# Side-chain replacements in an antibody Fv designed against maltose O-acetyltransferase

A loop proline, lying against a tryptophan and an asparagine of the antibody, marks this site on maltose O-acetyltransferase from Desulfovibrionaceae. All structures and binding outcomes here are computed predictions, not measurements.

Target sequence, possibly a single domain: MIGPNVVMDTSRHNDARADIPMREQGMTYAPITIEDDVWIGANVVITSGVNIGHGSIIGAGAVVVRDIPPFSVAVGVPCRVVRKRLDGE

Starting Fv: VH: QVQLQQSGAELVKPGASVKLSCTPSGFLLTAILLQWVKQRPEQGLEWIGRIRPDIGIIKYDPKFQGKATITADTSSNTAYLQLSSLTSEDTAVYYCASGLNENNPTSPFRYWGQGTTVTVSS VL: DIEMTQSPSSLGVSVGEKVTMSCKSSQNLYDDDNVSNALAWYQQKPGQSPKLLIYWAIYRYSGVPDRFTGTGSGTDFTLTISSVKAEDLAVYYCQQNSEETSTFGAGTKLELK

A model of the two together, with the target as the first chain:
Amino acid sequence: MIGPNVVMDTSRHNDARADIPMREQGMTYAPITIEDDVWIGANVVITSGVNIGHGSIIGAGAVVVRDIPPFSVAVGVPCRVVRKRLDGE
Amino acid sequence: QVQLQQSGAELVKPGASVKLSCTPSGFLLTAILLQWVKQRPEQGLEWIGRIRPDIGIIKYDPKFQGKATITADTSSNTAYLQLSSLTSEDTAVYYCASGLNENNPTSPFRYWGQGTTVTVSS
Amino acid sequence: DIEMTQSPSSLGVSVGEKVTMSCKSSQNLYDDDNVSNALAWYQQKPGQSPKLLIYWAIYRYSGVPDRFTGTGSGTDFTLTISSVKAEDLAVYYCQQNSEETSTFGAGTKLELK
Repeated sequence: MIGPNVVMDTSRHNDARADIPMREQGMTYAPITIEDDVWIGANVVITSGVNIGHGSIIGAGAVVVRDIPPFSVAVGVPCRVVRKRLDGE
Repeated sequence: QVQLQQSGAELVKPGASVKLSCTPSGFLLTAILLQWVKQRPEQGLEWIGRIRPDIGIIKYDPKFQGKATITADTSSNTAYLQLSSLTSEDTAVYYCASGLNENNPTSPFRYWGQGTTVTVSS
Repeated sequence: DIEMTQSPSSLGVSVGEKVTMSCKSSQNLYDDDNVSNALAWYQQKPGQSPKLLIYWAIYRYSGVPDRFTGTGSGTDFTLTISSVKAEDLAVYYCQQNSEETSTFGAGTKLELK
């Protein structure tokens, strides 16, 4: 289940070189993977290449820049795991 | 659709060097941490090191310092493993592997290349 | 350096048997940021690349049959196959992943009788 106003951005400007402008460094991309039984709250941003593991819950307003393990409750900016779901929840 | 394509088998002489390649498809090299793994015949997996290609940061297992050189060419979307001063101990299959996000050094290796066989013979 | 020790080195079984194999780490693998243990299990069949089976110690990767179960925490981990099939002939590797290094165990070879 995915809440309203969720942004999934599979691409971004490269920024690794500080000695040249970002617009001159090109882009990167990787697909985003949302596994089964994931609940995503409203106003969440998910960036390139992120995998959200099965059974996880992403709190509203989170910015997900790293993979989230299965059965995790993750919130915030940047999004971090705060607890695990229990079996059978 | 997501794949890591590796270069073909190599037959090389002792003392020489070899350079192996790994090219992603379905994503860009700048999006990932690209890992290299060695497997000698009938032996286990050994992590060689990894590169974060967008910033050029490389980490090696100390065992491979001086033996292996990991590089990347983002314009050709290809990572490389160079092995120097080859001996019979370097005869192995070499894999590249990765996840899809550069921020996750503790995440597992979800994608593996098909492997490149290097044979060092006199 | 983190050492990974797998046992047994090889194991002969019949189809339908329950199999367990052990992986021990020289250091605690609990990752506070992910509230999970940074331990993976891979299956490698003859002539093939390794395939991810279990990640974060206890979760099956996509497409992995439910006969495969990972358990354990901290330093002691176990892979269980509840009812072995002929297609499970492989070497099984555990792996730790940290900020600085990655380390594989030596592997457990599963052989069918």

Numbering is sequential along each chain, without an antibody numbering scheme. The starting Fv is the first running best.

## 1. Heavy-chain G26E

Heavy-chain Gly26, in CDR-H1, only grazes target Tyr29 and Pro31. With glutamate, predicted binding is much weaker. No reliable pose emerges; the loop may depend on glycine's small size or backbone freedom.

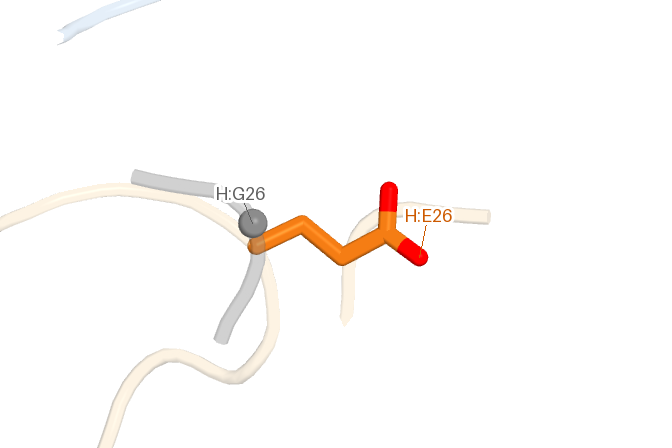
Heavy-chain G26E, old side chain gray and new orange, with no target residue (blue in other close-ups) near enough to draw. Dashes in these pictures mark polar contacts in a single prediction; the text counts only contacts that most of the models share.

## 2. Heavy-chain N101H

In CDR-H3, heavy-chain Asn101 hydrogen-bonds to the backbone of target Ser48 and Val65. Histidine makes predicted binding far weaker. The Fv cannot be placed with confidence, perhaps because a ring cannot bridge both backbone sites as the compact amide does.

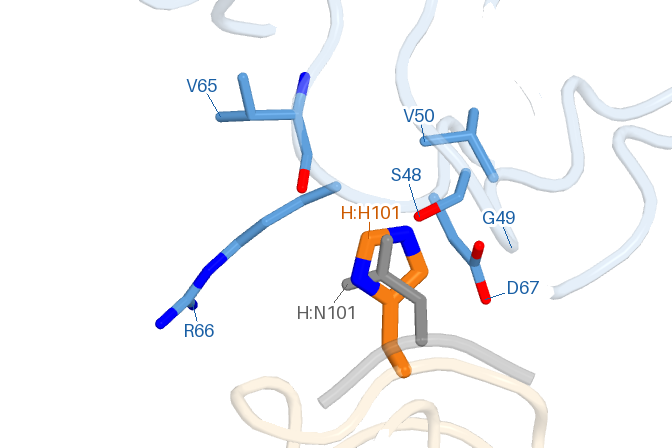
Heavy-chain N101H with target Ser48 to Val50 and Val65 to Asp67.

## 3. Heavy-chain F27M

Heavy-chain Phe27 of CDR-H1 rests on target Ala30. Predicted binding is weaker with methionine. The new contacts are uncertain, but a flexible chain may support this loop less well than a rigid ring.

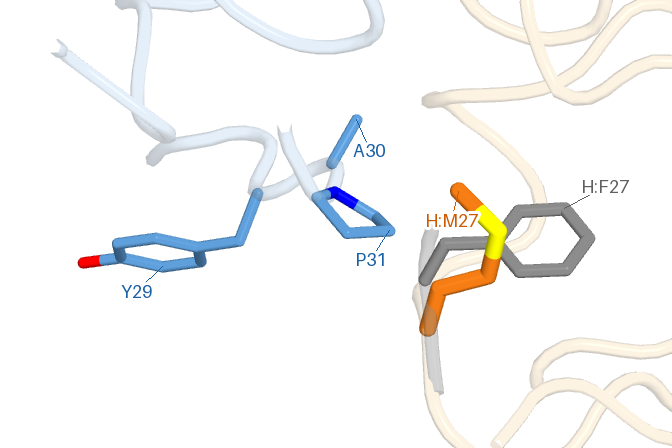
Heavy-chain F27M with target Tyr29, Ala30 and Pro31.

## 4. Light-chain Y59Q

Light-chain Tyr59, in CDR-L2, lies against target Pro70 and Phe71 and hydrogen-bonds to target Lys84. The glutamine design has much weaker predicted binding and no dependable pose. Glutamine can still form hydrogen bonds, so the missing aromatic surface is the likelier cause.

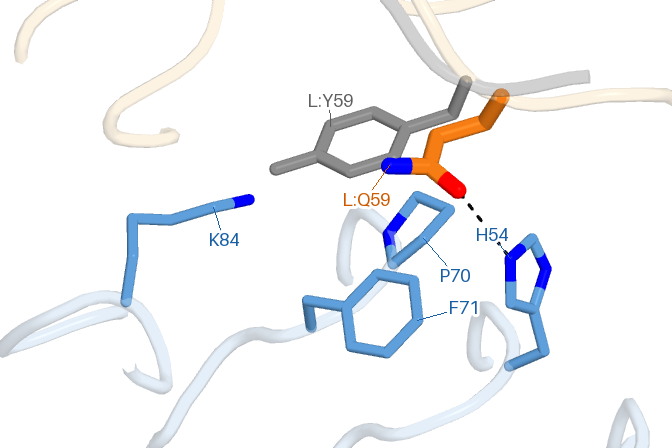
Light-chain Y59Q with target His54, Pro70, Phe71 and Lys84.

## 5. Light-chain N34T

In CDR-L1, light-chain Asn34 contacts target Pro69. Threonine gives weaker predicted binding. It still touches that proline, now joined by light-chain Ser36, but heavy-chain Ala31 and Asn101 lose hydrogen bonds to target Thr28 and Ser48, respectively. Branching next to the backbone may shift how the Fv sits.

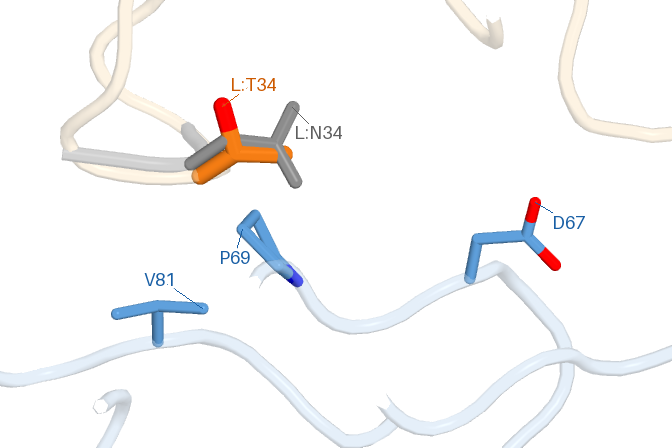
Light-chain N34T with target Asp67, Pro69 and Val81.

## 6. Light-chain D33N

Light-chain Asp33 of CDR-L1 forms a salt bridge with target Arg80. When asparagine replaces it, predicted binding is weaker and the pose is uncertain. The two side chains have nearly the same shape, which suggests that the charge matters.

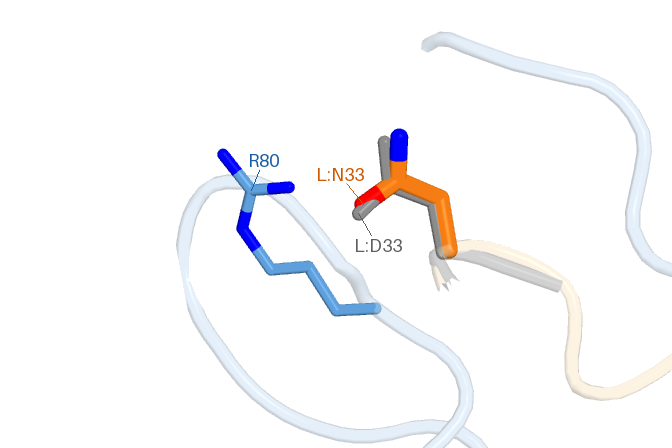
Light-chain D33N with target Arg80.

## 7. Heavy-chain G26F + light-chain D33W

This design replaces heavy-chain Gly26, which skims target Tyr29 and Pro31, and light-chain Asp33, the partner of target Arg80. Predicted binding is weaker, with no trustworthy pose. Added bulk and lost charge could both contribute, and their effects cannot be separated.

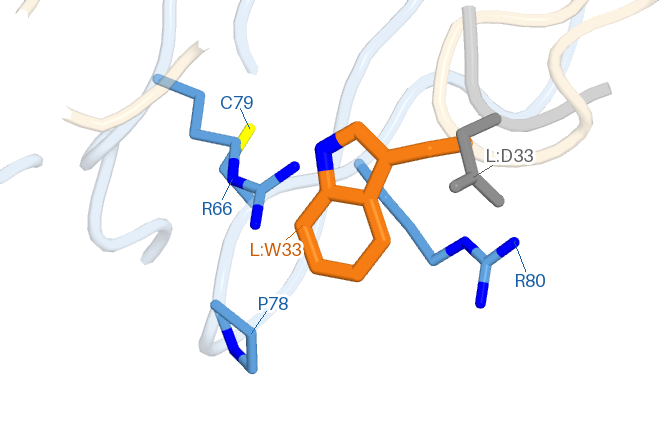
Light-chain D33W with target Arg66, Pro78, Cys79 and Arg80.

## 8. Heavy-chain G26K

Lysine takes the place of heavy-chain Gly26, at the fringe of target Tyr29 and Pro31. The result is much weaker predicted binding and an unresolved pose. Both charges fare poorly here, pointing more to a need for glycine than to electrostatics.

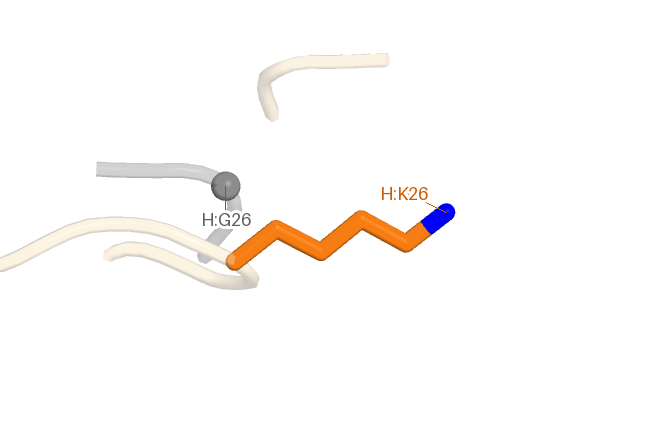
Heavy-chain G26K, with no target residue near enough to draw.

## 9. Light-chain V35L

Light-chain Val35, in CDR-L1, sits against target Val81 and Lys84. Leucine makes predicted binding stronger, and this design becomes the running best. The longer side chain also reaches target Val82 and Arg83, probably burying more of that strand.

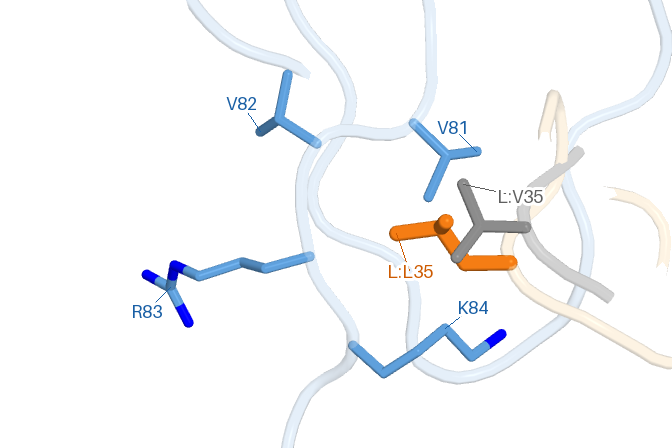
Light-chain V35L with target Val81 to Lys84.

## 10. Light-chain D33P

In the running best, light-chain Asp33 pairs with target Arg66. Predicted binding is weaker with proline, which merely brushes target Val81. Loss of the salt bridge is a likely cause, in line with the other uncharged replacements here.

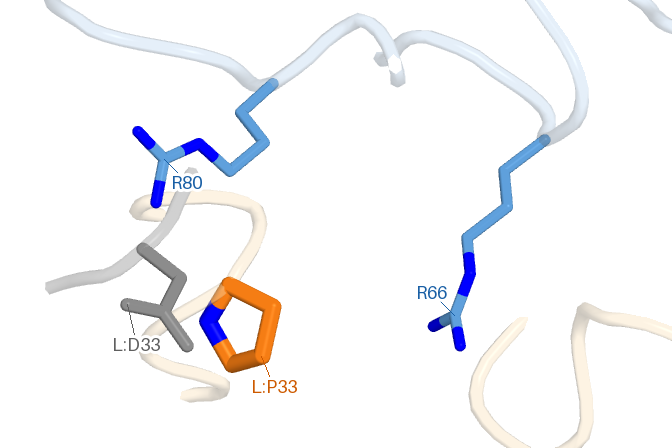
Light-chain D33P with target Arg66 and Arg80.

## 11. Heavy-chain N104F

Heavy-chain Asn104 of CDR-H3 has only marginal contact with target Arg66 and Asp67 in the running best. Phenylalanine yields weaker predicted binding. It does press against both residues, but a large nonpolar ring probably suits this charged patch poorly.

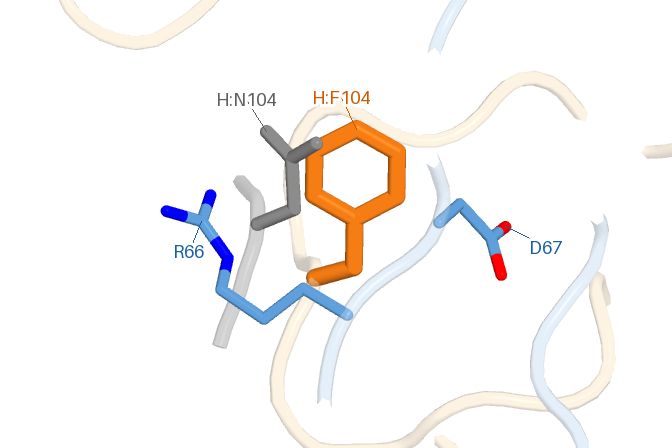
Heavy-chain N104F with target Arg66 and Asp67.

## 12. Heavy-chain F27K

Lysine replaces heavy-chain Phe27, the ring on target Ala30. Predicted binding becomes far weaker. The lysine hardly reaches target Tyr29, heavy-chain Leu28 loses its packing against target Thr28, and heavy-chain Asn101 and Asn103 lose hydrogen bonds to target Ser48 and Val65, respectively. The ring may therefore help position both heavy-chain loops.

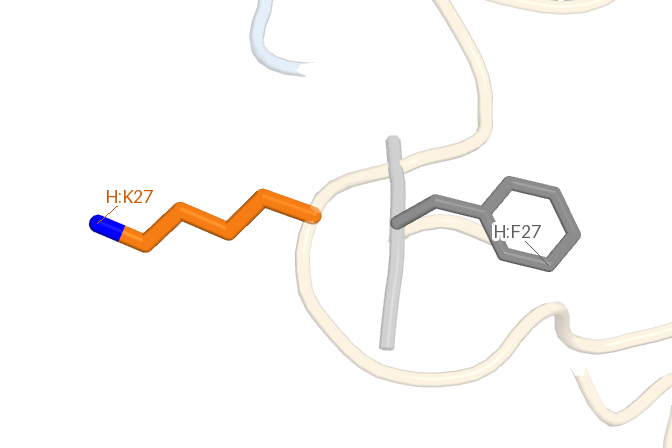
Heavy-chain F27K, with the old binder overlaid on the new pose and no target residue near enough to draw.

## 13. Heavy-chain L28M + light-chain Y55E

Heavy-chain Leu28, in CDR-H1, contacts target Thr28. Light-chain Tyr55, in the framework, hydrogen-bonds to target Glu35 and leans on target Pro70. Together the replacements give stronger predicted binding, and both enter the running best.

The methionine keeps the Thr28 contact and adds packing and a backbone-to-backbone hydrogen bond with target Tyr29, contacts that leucine makes in the starting Fv. The glutamate still touches target Pro70 but sits near the like charge of target Glu35. Heavy-chain Thr30 and Asn104 gain hydrogen bonds to target Arg12 and Asp67, respectively, and heavy-chain Asn101 meets target Gly49, while heavy-chain Arg110 loses its hydrogen bond to target Asn51. Better heavy-chain seating may outweigh the repulsion, but neither replacement is tested alone.

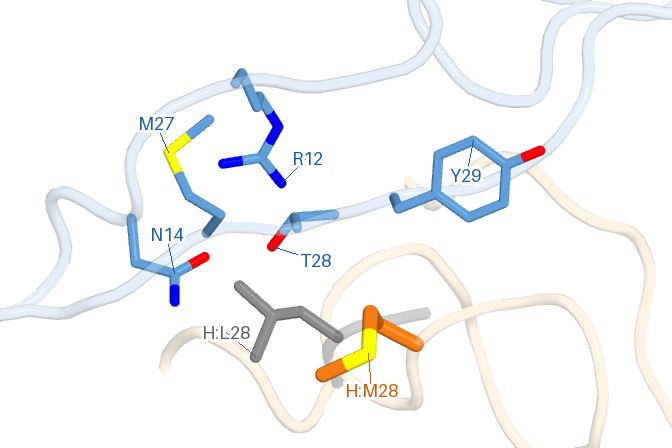
Heavy-chain L28M with target Arg12, Asn14 and Met27 to Tyr29.

## 14. Light-chain W56I

Light-chain Trp56 of CDR-L2 lies on target Pro69. With isoleucine, predicted binding is much weaker. The new side chain touches target Pro69 and Pro70, but light-chain Asp33 loses its salt bridge to target Arg66, and light-chain Ser36 its hydrogen bond to target Lys84. The broad indole may brace neighbouring CDR-L1.

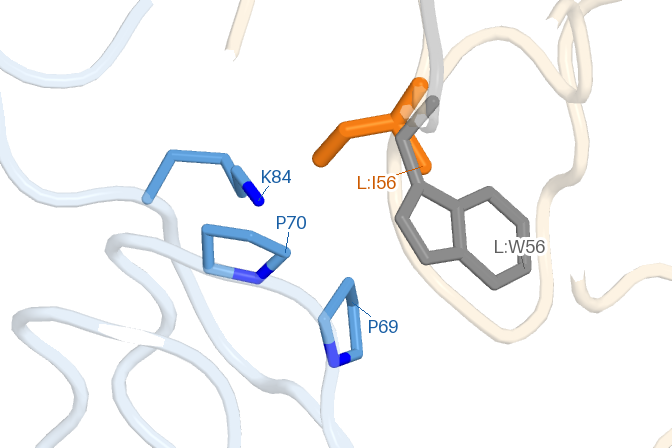
Light-chain W56I with target Pro69, Pro70 and Lys84.

## 15. Heavy-chain N104S

Heavy-chain Asn104 now contacts target Arg66 and Asp67, hydrogen-bonding to the latter's backbone and side chain. Serine brings stronger predicted binding and is carried forward. It retains the packing and backbone hydrogen bond at target Asp67, while light-chain Ser36 gains contact with target Pro69 and light-chain Glu55 leaves target Pro70. A small polar residue may fit more easily, although the contacts do not clearly explain the gain.

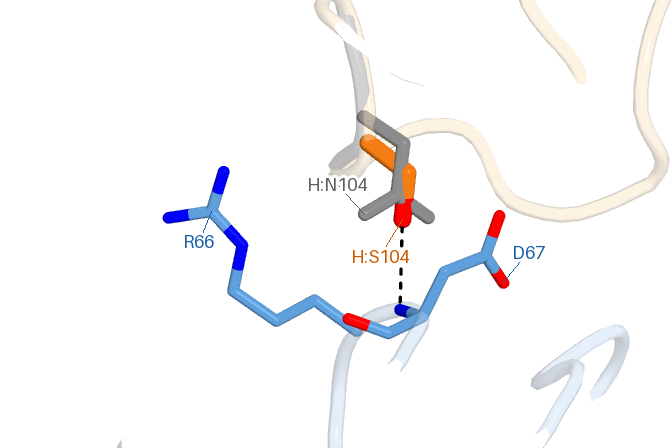
Heavy-chain N104S with target Arg66 and Asp67.

## 16. Heavy-chain E102P

In CDR-H3, heavy-chain Glu102 forms a salt bridge with target Arg12. Predicted binding is weaker for the proline design. Proline makes no consistent target contact, and heavy-chain Arg52 approaches the like-charged target Arg12. Heavy-chain Ala31 gains packing against target Thr28 and Tyr29, but heavy-chain Leu100 loses its packing with target Gly49, and heavy-chain Asn101 its bond to target Ser48. Lost charge pairing and a stiffer loop may both contribute.

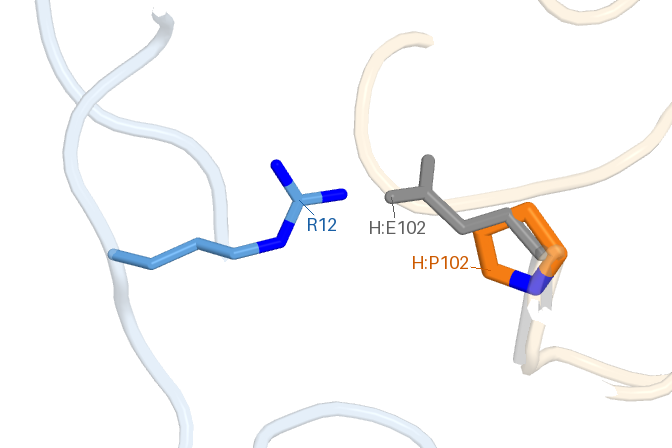
Heavy-chain E102P with target Arg12.

## 17. Light-chain N34S

Serine replaces light-chain Asn34 beside target Pro69. Predicted binding is essentially unchanged, and the running best keeps asparagine. Serine preserves the proline contact, suggesting that this position accepts small polar residues that lack threonine's branch next to the backbone.

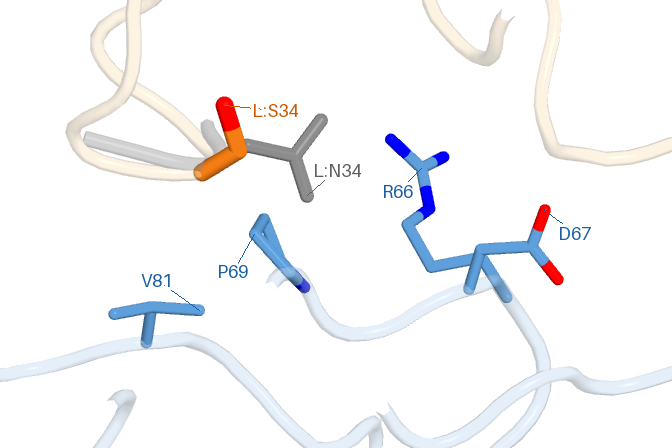
Light-chain N34S with target Arg66, Asp67, Pro69 and Val81.

## The final Fv and the target's preferences

Design 15 is the overall best, carrying heavy-chain L28M + N104S and light-chain V35L + Y55E. Its predicted binding is much stronger than that of the starting Fv, and its interface is modelled with confidence.

Final Fv: VH: QVQLQQSGAELVKPGASVKLSCTPSGFMLTAILLQWVKQRPEQGLEWIGRIRPDIGIIKYDPKFQGKATITADTSSNTAYLQLSSLTSEDTAVYYCASGLNENSPTSPFRYWGQGTTVTVSS VL: DIEMTQSPSSLGVSVGEKVTMSCKSSQNLYDDDNLSNALAWYQQKPGQSPKLLIEWAIYRYSGVPDRFTGTGSGTDFTLTISSVKAEDLAVYYCQQNSEETSTFGAGTKLELK

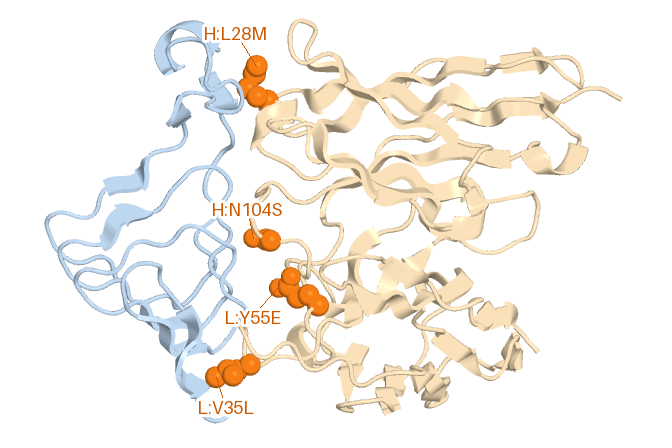
The final complex, target pale blue and binder pale orange, with side chains that differ from the start as orange spheres.

On the heavy chain, the predictions favor Gly26 and an aromatic Phe27 beside target Tyr29 to Pro31. They also favor the amide of heavy-chain Asn101 against the backbone of target Ser48 and Val65, acidic heavy-chain Glu102 opposite target Arg12, and small, polar heavy-chain Ser104 at target Asp67.

On the light chain, they favor acidic Asp33 near target Arg66 or Arg80, asparagine or serine at position 34, and leucine at 35 along the target strand from Val81 to Lys84. The rings of light-chain Trp56 and Tyr59 cover target Pro69 to Phe71. Heavy-chain Met28 and light-chain Glu55 are supported only as a pair.

The predictions argue against removing these rings or salt bridges, placing charge at heavy-chain position 26, or putting a ring at heavy-chain position 101 or 104. Extra local contact does not ensure stronger predicted binding, particularly when polar contacts elsewhere are lost.